Target, the ribosomal silencing factor RsfS from unclassified Elusimicrobiota (possibly a single domain): MENTTKKIAPITLAKEAARLFWGKKGKKIVVLNVHKLTTIADYIVIGTVESSVQMATVYDFIAAHFKQKGCFQIERQQTKVEQSPNWRIMDYGSVIVNIMTQPTREFYSLEKIWHKARKLTFR

Starting binder, a nanobody: QVQLVESGGGLVQPRGSLRLSCAASGFTISNAVISWYRQAPGKEREMVSTIIILIGWKNYSDSVKGRFTISRDNAKNTVYLHMNSLKPEDTAVYYCNAPNISGDPWGQGTQVTVSS

Folding the sequences together gives this model.
């Protein structure tokens, strides 16, 4: 019997998250290398969704895919809280995924904050 | 259920200081994005400061940069806005908001008045 539980490198996790996002028709998907800019994470993934349905679809698809690989989000919520239809954050430790609607993304301008970060190709 | 409550507003002299509190209930702030907004009479609501608590990232509008500081206390489930060097132009109702929490919750606001 083959056991394929593997440690996934942070860069691979970030690029896979971006590809899954893209596969669910997410827009403006970027992978930012922030390793030299902060100690909190190695990569920030940001992508845009156009509806609450797409938000849930992208979120669930990424979470389910990584669950199959033994990768789980770091638990931080102590009570049940319904997830926002406009901005969701997935915390995988070294990789943080931001799923945002376009108005929310434009308003908060996360990419400007990380303007010194190297953008990675993920396809 | 999910609620944000601002407090700490009041009347203050120019160049004075004030600390506003945004207390959250019904969710923990550890994964939250918390923003402070203000609205002066006859003006549109404008963003003042934002914290993405998970990563410790903080942003300030140009009008308050260098004078205001945003911080958090996870144990008290509260975000603070420390306002220094206050000007009459800072007079407004201040609101906090959690844009990544369902329902896009807003507080009811706290009045800050800087007398001229």
């Amino acid at each position: 019997m083959e056991n394929t539980t593997k440690k996934i490198a942070p860069i691979t996790l970030a690029k896979e998250a971006a590809r899954l996002f893209w596969g669910k028709k997410g827009k403006k998907i970027v992978v930012l290398n922030v390793h030299k800019l902060t100690t909190i994470a190695d990569y920030i993934v940001i992508g845009t969704v156009e509806s609450s349905v797409q938000m849930a679809t992208v979120y669930d698809f990424i979470a389910a895919h990584f669950k199959q690989k033994g990768c789980f989000q770091i638990e931080r919520q102590q009570t049940k809280v319904e997830q926002s239809p406009n901005w969701r954050i997935m915390d995988y430790g070294s990789v943080i995924v931001n799923i945002m609607t376009q108005p929310t993304r434009e308003f908060y301008s996360l990419e400007k904050i990380w303007h010194k970060a190297r953008k990675l190709t993920f396809r | 259920q999910v609620q944000l409550v601002e407090s700490g507003g009041g009347l203050v002299q120019p160049r004075g200081s004030l600390r506003l509190s945004c207390a959250a209930s019904g969710f923990t702030i550890s994964n939250a994005v918390i923003s402070w907004y203000r609205q002066a009479p006859g003006k549109e609501r404008e963003m003042v400061s934002t914290i993405i608590i998970l990563i410790g990232w903080k942003n300030y509008s140009d009008s308050v940069k260098g004078r205001f500081t945003i911080s958090r206390d996870n144990a008290k489930n509260t975000v603070y806005l420390h306002m220094n060097s206050l000007k009459p132009e800072d007079t407004a109702v201040y609101y906090c908001n959690a844009p990544n929490i369902s329902g896009d919750p807003w507080g009811q606001g706290t009045q800050v008045t800087v007398s001229s």

The nanobody begins against a site comprising the target's strand residues Trp87, Asp91 and Ile96, helix residues Phe107, Tyr108 and Ile113, and loops bearing Ile40 and Arg76 through Ser84. Numbering runs sequentially along each chain, rather than by an antibody scheme. All structures and binding outcomes here are computed predictions, not measurements.

## Variant 1

Is N31D/N100Q affinity-enhancing, affinity-reducing or neutral?

Result: Predicted to be strongly affinity-reducing. In the starting binder, Asn31 of CDR1 rests against the target's Arg76, and Asn100 of CDR3 against its Trp87. One edit adds a negative charge and the other lengthens an amide. The variant has no reliable modelled placement, so neither new contacts nor individual blame can be assigned.

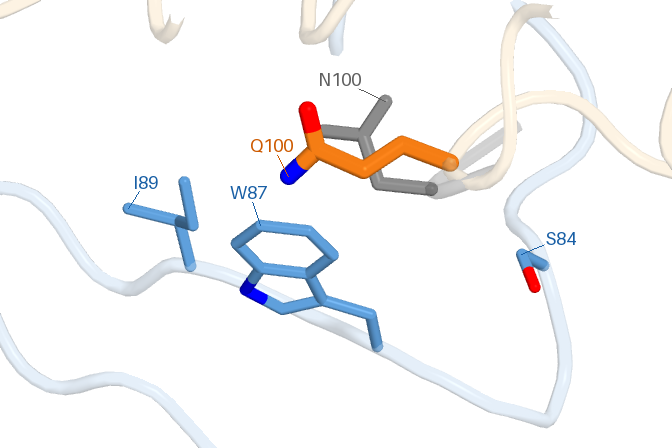
N100Q near target Ser84, Trp87 and Ile89, with the old side chain gray, the new one orange and target residues blue. Each close-up shows one of several predicted models, with close polar atoms joined by dashes; the text goes by what most predictions agree on, which may be fewer bonds.

## Variant 2

What would you expect from P99Y?

Result: Expect much weaker binding. Pro99 in CDR3 nestles against the target's Trp87 and Tyr108, and its backbone hydrogen-bonds to target Ser84. Tyrosine is bulkier and removes proline's backbone constraint. Either change could disrupt the fit, but the variant's docking is too uncertain to tell.

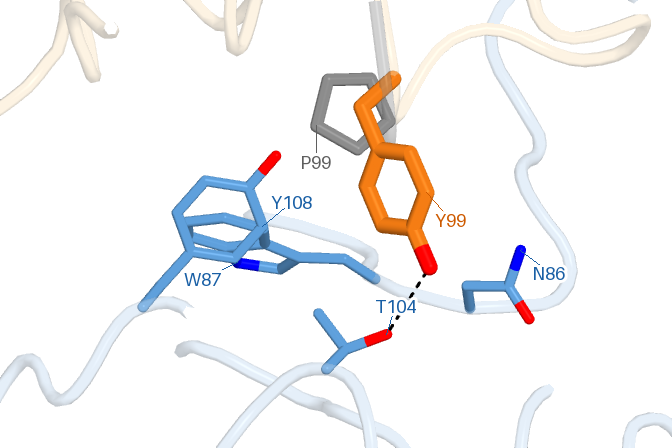
P99Y near target Asn86, Trp87 and Tyr108.

## Variant 3

How does N31S change affinity?

Result: The prediction leaves it about unchanged. Serine in this CDR1 position only grazes the target's Arg76, where asparagine packs, and binder Ser102 stops packing against target Glu82. Both contacts appear dispensable at this stage. The starting design remains the running best.

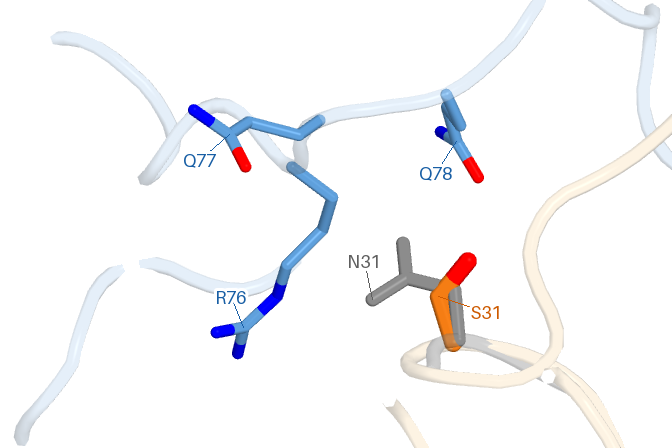
N31S beside target Arg76, Gln77 and Gln78.

## Variant 4

How would you classify I55Q/P99L?

Result: Strongly affinity-reducing, as modelled. Ile55 in CDR2 lies against the target's hydrophobic Ile40 and Ile96, which a polar glutamine may suit less well. Leucine replaces the CDR3 proline beside target Trp87 and Tyr108. No dependable binding arrangement emerges, and the two effects cannot be separated.

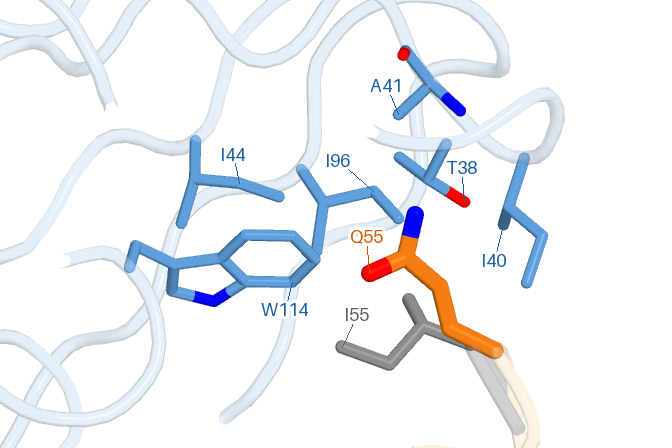
I55Q, laid onto the earlier design's pose, near target Ile40, Ile44 and Ile96.

## Variant 5

What should happen to binding with S102G?

Result: Expect much stronger binding. Glycine keeps this CDR3 position's backbone-to-backbone hydrogen bond with the target's Glu82, while giving up serine's packing there. In CDR1, the Thr28 backbone and Asn31 both gain hydrogen bonds to target Gln77. Glycine's flexibility may let the binder settle better against this loop. S102G is carried forward in the new running best.

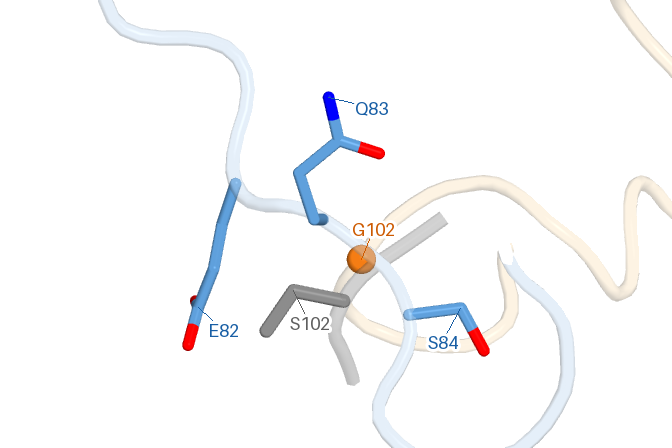
S102G beside target Glu82, Gln83 and Ser84.

## Variant 6

What does N31D alone do to affinity?

Result: It probably lowers it sharply. Aspartate still packs against the target's Arg76 and now meets Gln78, but loses asparagine's hydrogen bond to Gln77. Binder Thr28 also loses its bonds to target Arg76 and Gln77. A nearby arginine thus does not guarantee that an acid will help. Since serine was tolerated earlier, the trouble may be aspartate's charge or its inability to donate a side-chain hydrogen bond.

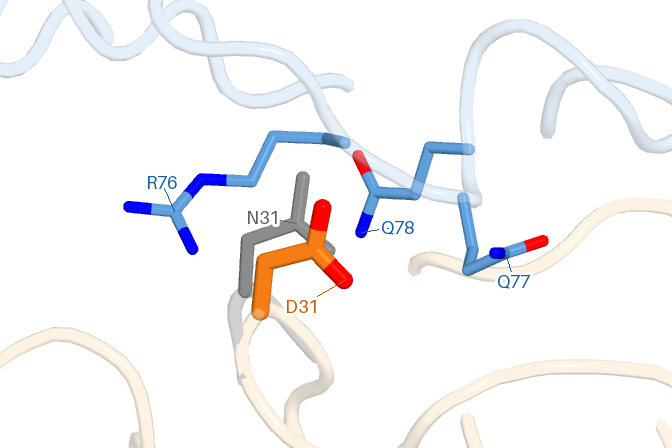
N31D beside target Arg76, Gln77 and Gln78.

## Variant 7

Does I55Y/W57Y enhance affinity, reduce it or leave it alone?

Result: It is predicted to enhance it. In the running best, Ile55 only skims the target's hydrophobic patch. Tyr55 reaches target Ile44, Ile96, Leu110 and Trp114 and hydrogen-bonds to Asn98, a good match for a ring with a polar tip. Tyr57, also in CDR2, packs against target Ile113 as tryptophan did. The new contacts point to position 55, though the edits come together. Both are carried forward.

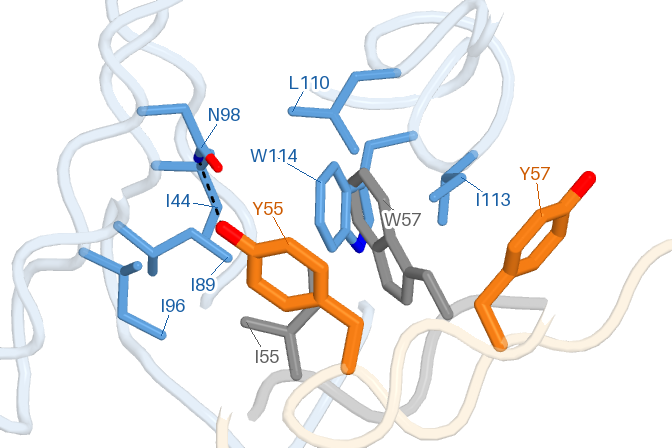
I55Y/W57Y among target Ile44, Ile96, Asn98, Leu110, Ile113 and Trp114.

## Variant 8

What would you expect from I52F/G56R?

Result: Expect stronger binding. Ile52 packs only against the target's Trp87, whereas phenylalanine also reaches Tyr108, Leu110 and Ile113. Gly56 has no lasting contact, while arginine hydrogen-bonds to target Thr39 and lies against Ile40. Both CDR2 edits plausibly fill unused space, and their shares of the gain are unknown. Both join the running best.

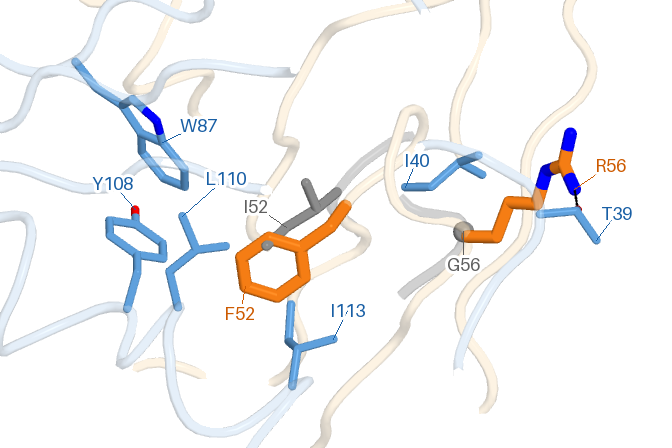
I52F/G56R near target Thr39, Ile40, Trp87, Tyr108, Leu110 and Ile113.

## Variant 9

How does Y55M affect affinity?

Result: It probably lowers it. Methionine keeps this CDR2 position's packing with the target's Ile40 and Leu110, but loses Ile44, Ile96, Trp114 and the hydrogen bond to Asn98. Hydrophobicity alone seems insufficient, as a flexible chain supplies neither tyrosine's broad face nor its hydroxyl.

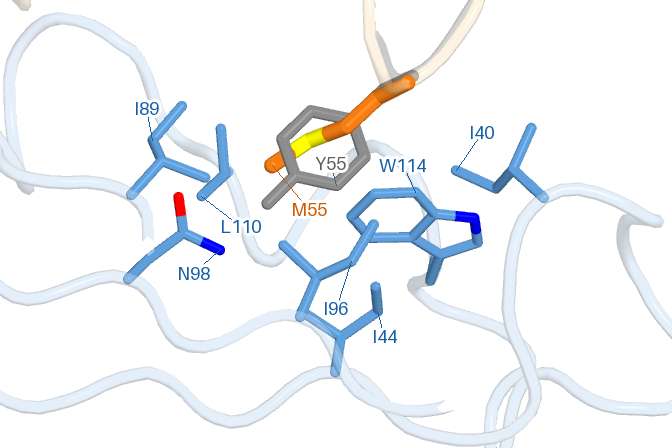
Y55M among target Ile40, Ile44, Ile96, Asn98, Leu110 and Trp114.

## Variant 10

Is Y55T/D104Y enhancing, reducing or neutral for affinity?

Result: Strongly reducing, by prediction. Of Tyr55's target partners, threonine retains only Trp114, its hydroxyl apparently too short-reaching for Asn98. Binder Phe52 also loses target Tyr108, although Asn100 gains Ile89. In CDR3, position 104 merely brushes target Asn86 with either side chain. Shortening residue 55 is the likelier cause, but is not isolated.

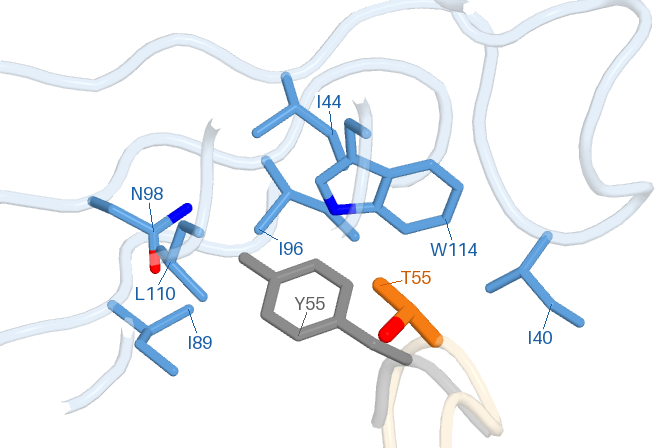
Y55T near target Ile44, Ile96, Asn98 and Trp114.

## Variant 11

What happens to binding with F52V/Y57F?

Result: Expect it to weaken greatly. Valine makes no sustained target contact where Phe52 spans Trp87, Tyr108, Leu110 and Ile113. Phe57 preserves the packing on target Ile113, and binder Tyr55 adds packing against Asn98. Of the two CDR2 edits, the contacts implicate the lost ring at 52 more than the lost hydroxyl at 57.

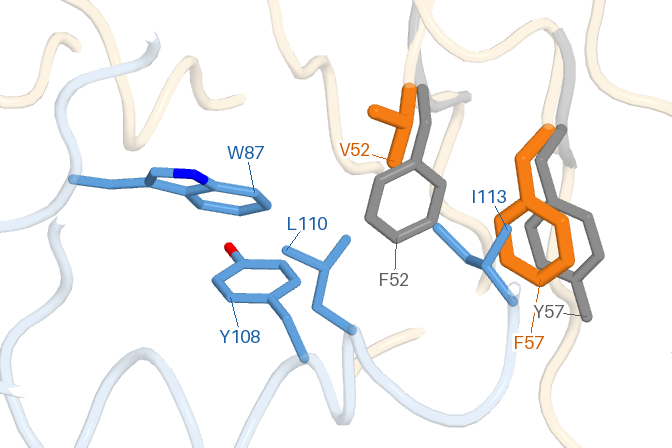
F52V/Y57F near target Trp87, Tyr108, Leu110 and Ile113.

## Variant 12

How does G26L/R56F change affinity?

Result: It probably leaves it about the same. CDR1 position 26 stays marginal, trading a faint touch on the target's Gln78 for one on Val81. In CDR2, Phe56 keeps arginine's packing against target Ile40 without the hydrogen bond to Thr39, suggesting that this bond and the positive charge are optional. Neither edit is kept.

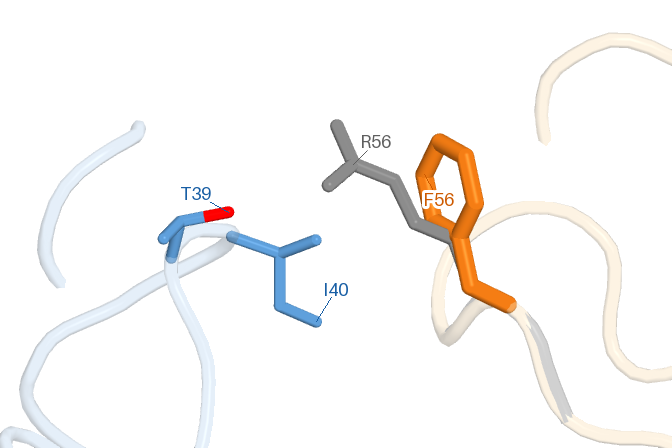
R56F beside target Thr39 and Ile40.

## Variant 13

Where does S35L fall: affinity-enhancing, affinity-reducing or neutral?

Result: The model makes it strongly affinity-reducing. Ser35 in CDR1 hydrogen-bonds to the target's Tyr108, which leucine can only pack against. The binder also loses Tyr37's hydrogen bond and Thr50's packing with Tyr108, and Met47's packing with target Phe107. The larger, nonpolar side chain probably pushes this closely fitted cluster apart.

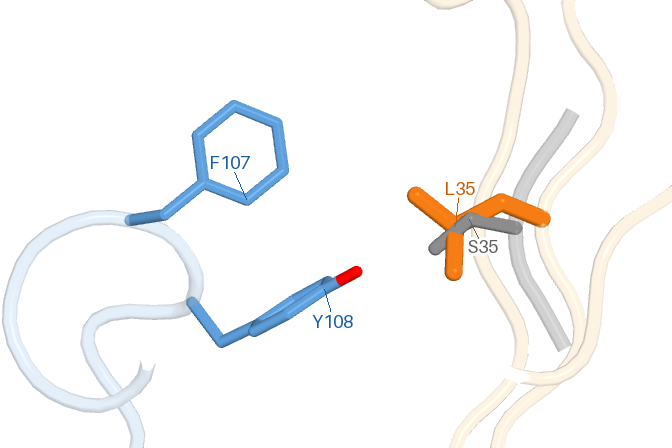
S35L beside target Phe107 and Tyr108.

## Variant 14

What would you expect if R56G/I101L were applied?

Result: Expect far weaker binding. Returning CDR2 position 56 to glycine removes its contacts with the target's Thr39 and Ile40. In CDR3, Ile101 just grazes target Ser84, and leucine only grazes Val81 through Ser84. Given the tolerance of Phe56, lost packing on Ile40 may matter most, though I101L could contribute.

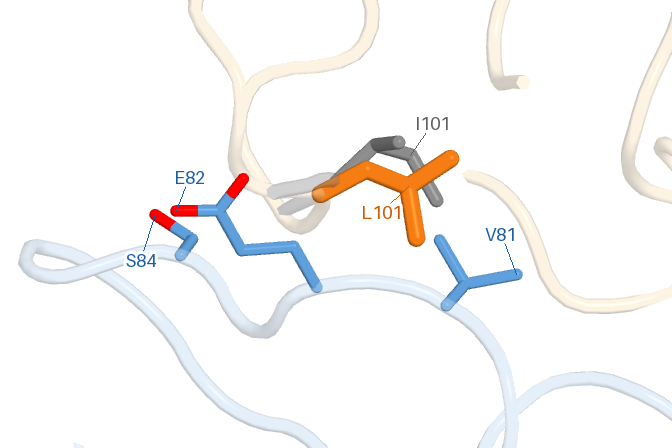
I101L near target Val81, Glu82 and Ser84.

## Variant 15

How does affinity respond to L54Y?

Result: It probably falls steeply. Leu54 in CDR2 packs against the target's Asp91 and Ile96. Tyrosine keeps Asp91 but exchanges Ile96 for Ile89, and binder Thr28 loses its hydrogen bond to target Gln77. The ring may be too large here, shifting the neighbouring CDR1.

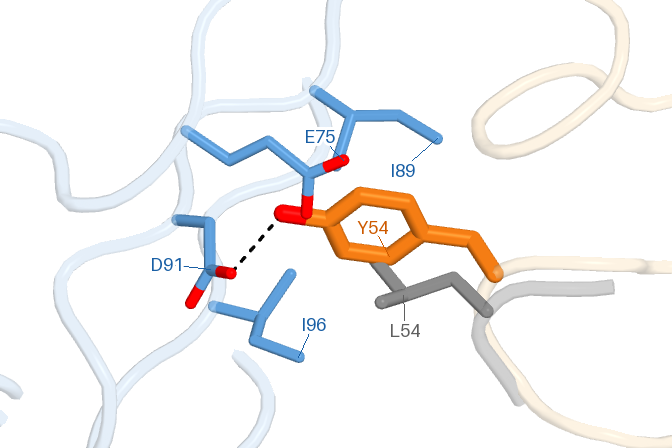
L54Y near target Ile89, Asp91 and Ile96.

## Variant 16

How would you classify V33I/Y55I?

Result: Strongly affinity-reducing in the prediction. At CDR1 position 33, isoleucine keeps valine's contact with the target's Trp87 and adds Ile89. In CDR2, Ile55 holds only target Trp114, losing the rest of tyrosine's packing and its bond to Asn98. This echoes the other replacements of Tyr55, leaving V33I's own effect unknown.

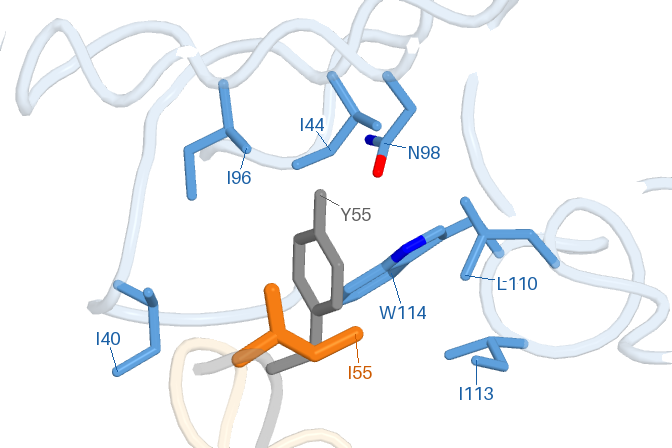
Y55I near target Ile44, Ile96, Asn98 and Trp114.

## Variant 17

What should N100G do to binding?

Result: Expect a large drop. Asn100 in CDR3 packs against the target's Trp87, which glycine scarcely reaches. Binder Pro99 and Thr28 lose hydrogen bonds to target Ser84 and Gln77 respectively, and Leu54 leaves Asp91. New bonds from binder Asp104 to target Ser84 and Asn86 do not compensate. Asparagine may help hold the loop's shape.

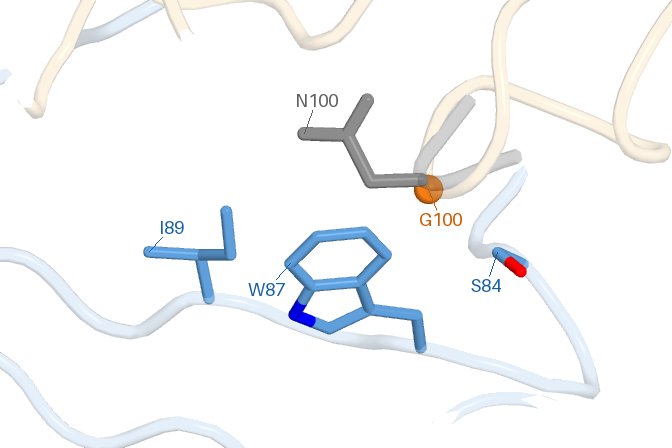
N100G near target Ser84, Trp87 and Ile89.

## Variant 18

How does S30I/S35R change affinity?

Result: It probably lowers it greatly, and no trustworthy complex is modelled. In CDR1, Ser30 has only a glancing contact with the target's Arg76, while Ser35 hydrogen-bonds to its Tyr108. A long, charged arginine plausibly crowds the spot where leucine also fared badly, although S30I cannot be cleared.

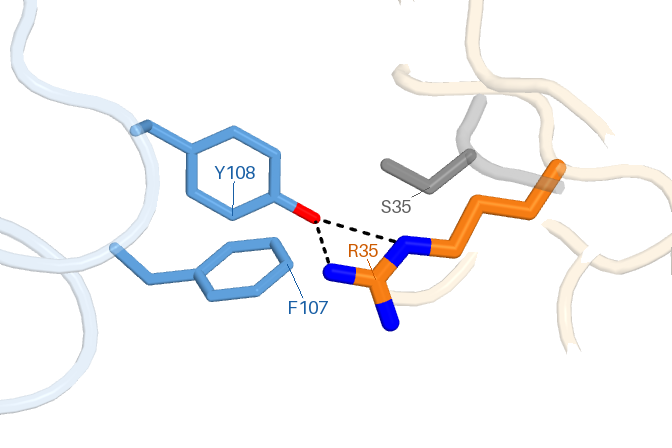
S35R beside target Phe107 and Tyr108.

## The resulting design

The overall best is variant 8, carrying I52F/I55Y/G56R/W57Y/S102G. It has a confidently modelled interface and is predicted to bind far more strongly than the start.

Final sequence: QVQLVESGGGLVQPRGSLRLSCAASGFTISNAVISWYRQAPGKEREMVSTIFILYRYKNYSDSVKGRFTISRDNAKNTVYLHMNSLKPEDTAVYYCNAPNIGGDPWGQGTQVTVSS

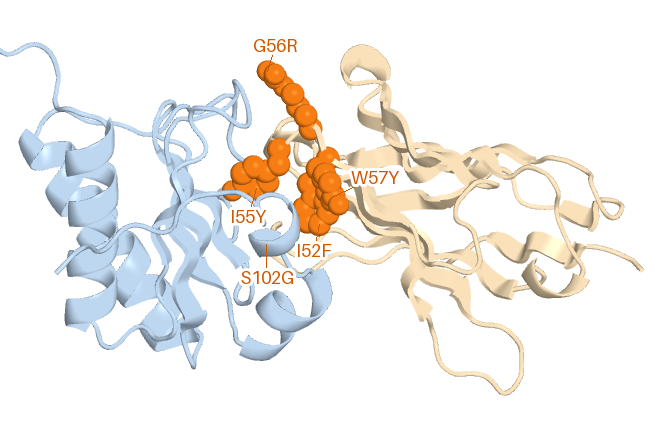
The final complex, with the target pale blue, the binder pale orange and side chains that differ from the start as orange spheres.

## What does this target want from a binder?

The predictions favor a CDR2 that fills the target's hydrophobic surface. Binder Tyr55 has the clearest support, covering the patch around target Ile44, Ile96 and Trp114 while bonding to Asn98. Paired edits also favor phenylalanine at 52, bridging target Trp87 and the helix residues, and a large side chain at 56 against target Ile40. All the aromatics tried at 57 reach target Ile113.

Elsewhere, the predictions favor compact residues: binder Ser35, alongside Tyr37, bonding to target Tyr108; Leu54 against target Ile96; Pro99 and Asn100 against target Trp87; and Gly102 pairing with the backbone of target Glu82.

They argue against bulky replacements at binder positions 35, 54 and 99, aspartate at 31, glycine at 100, and giving up the rings at 52 and 55.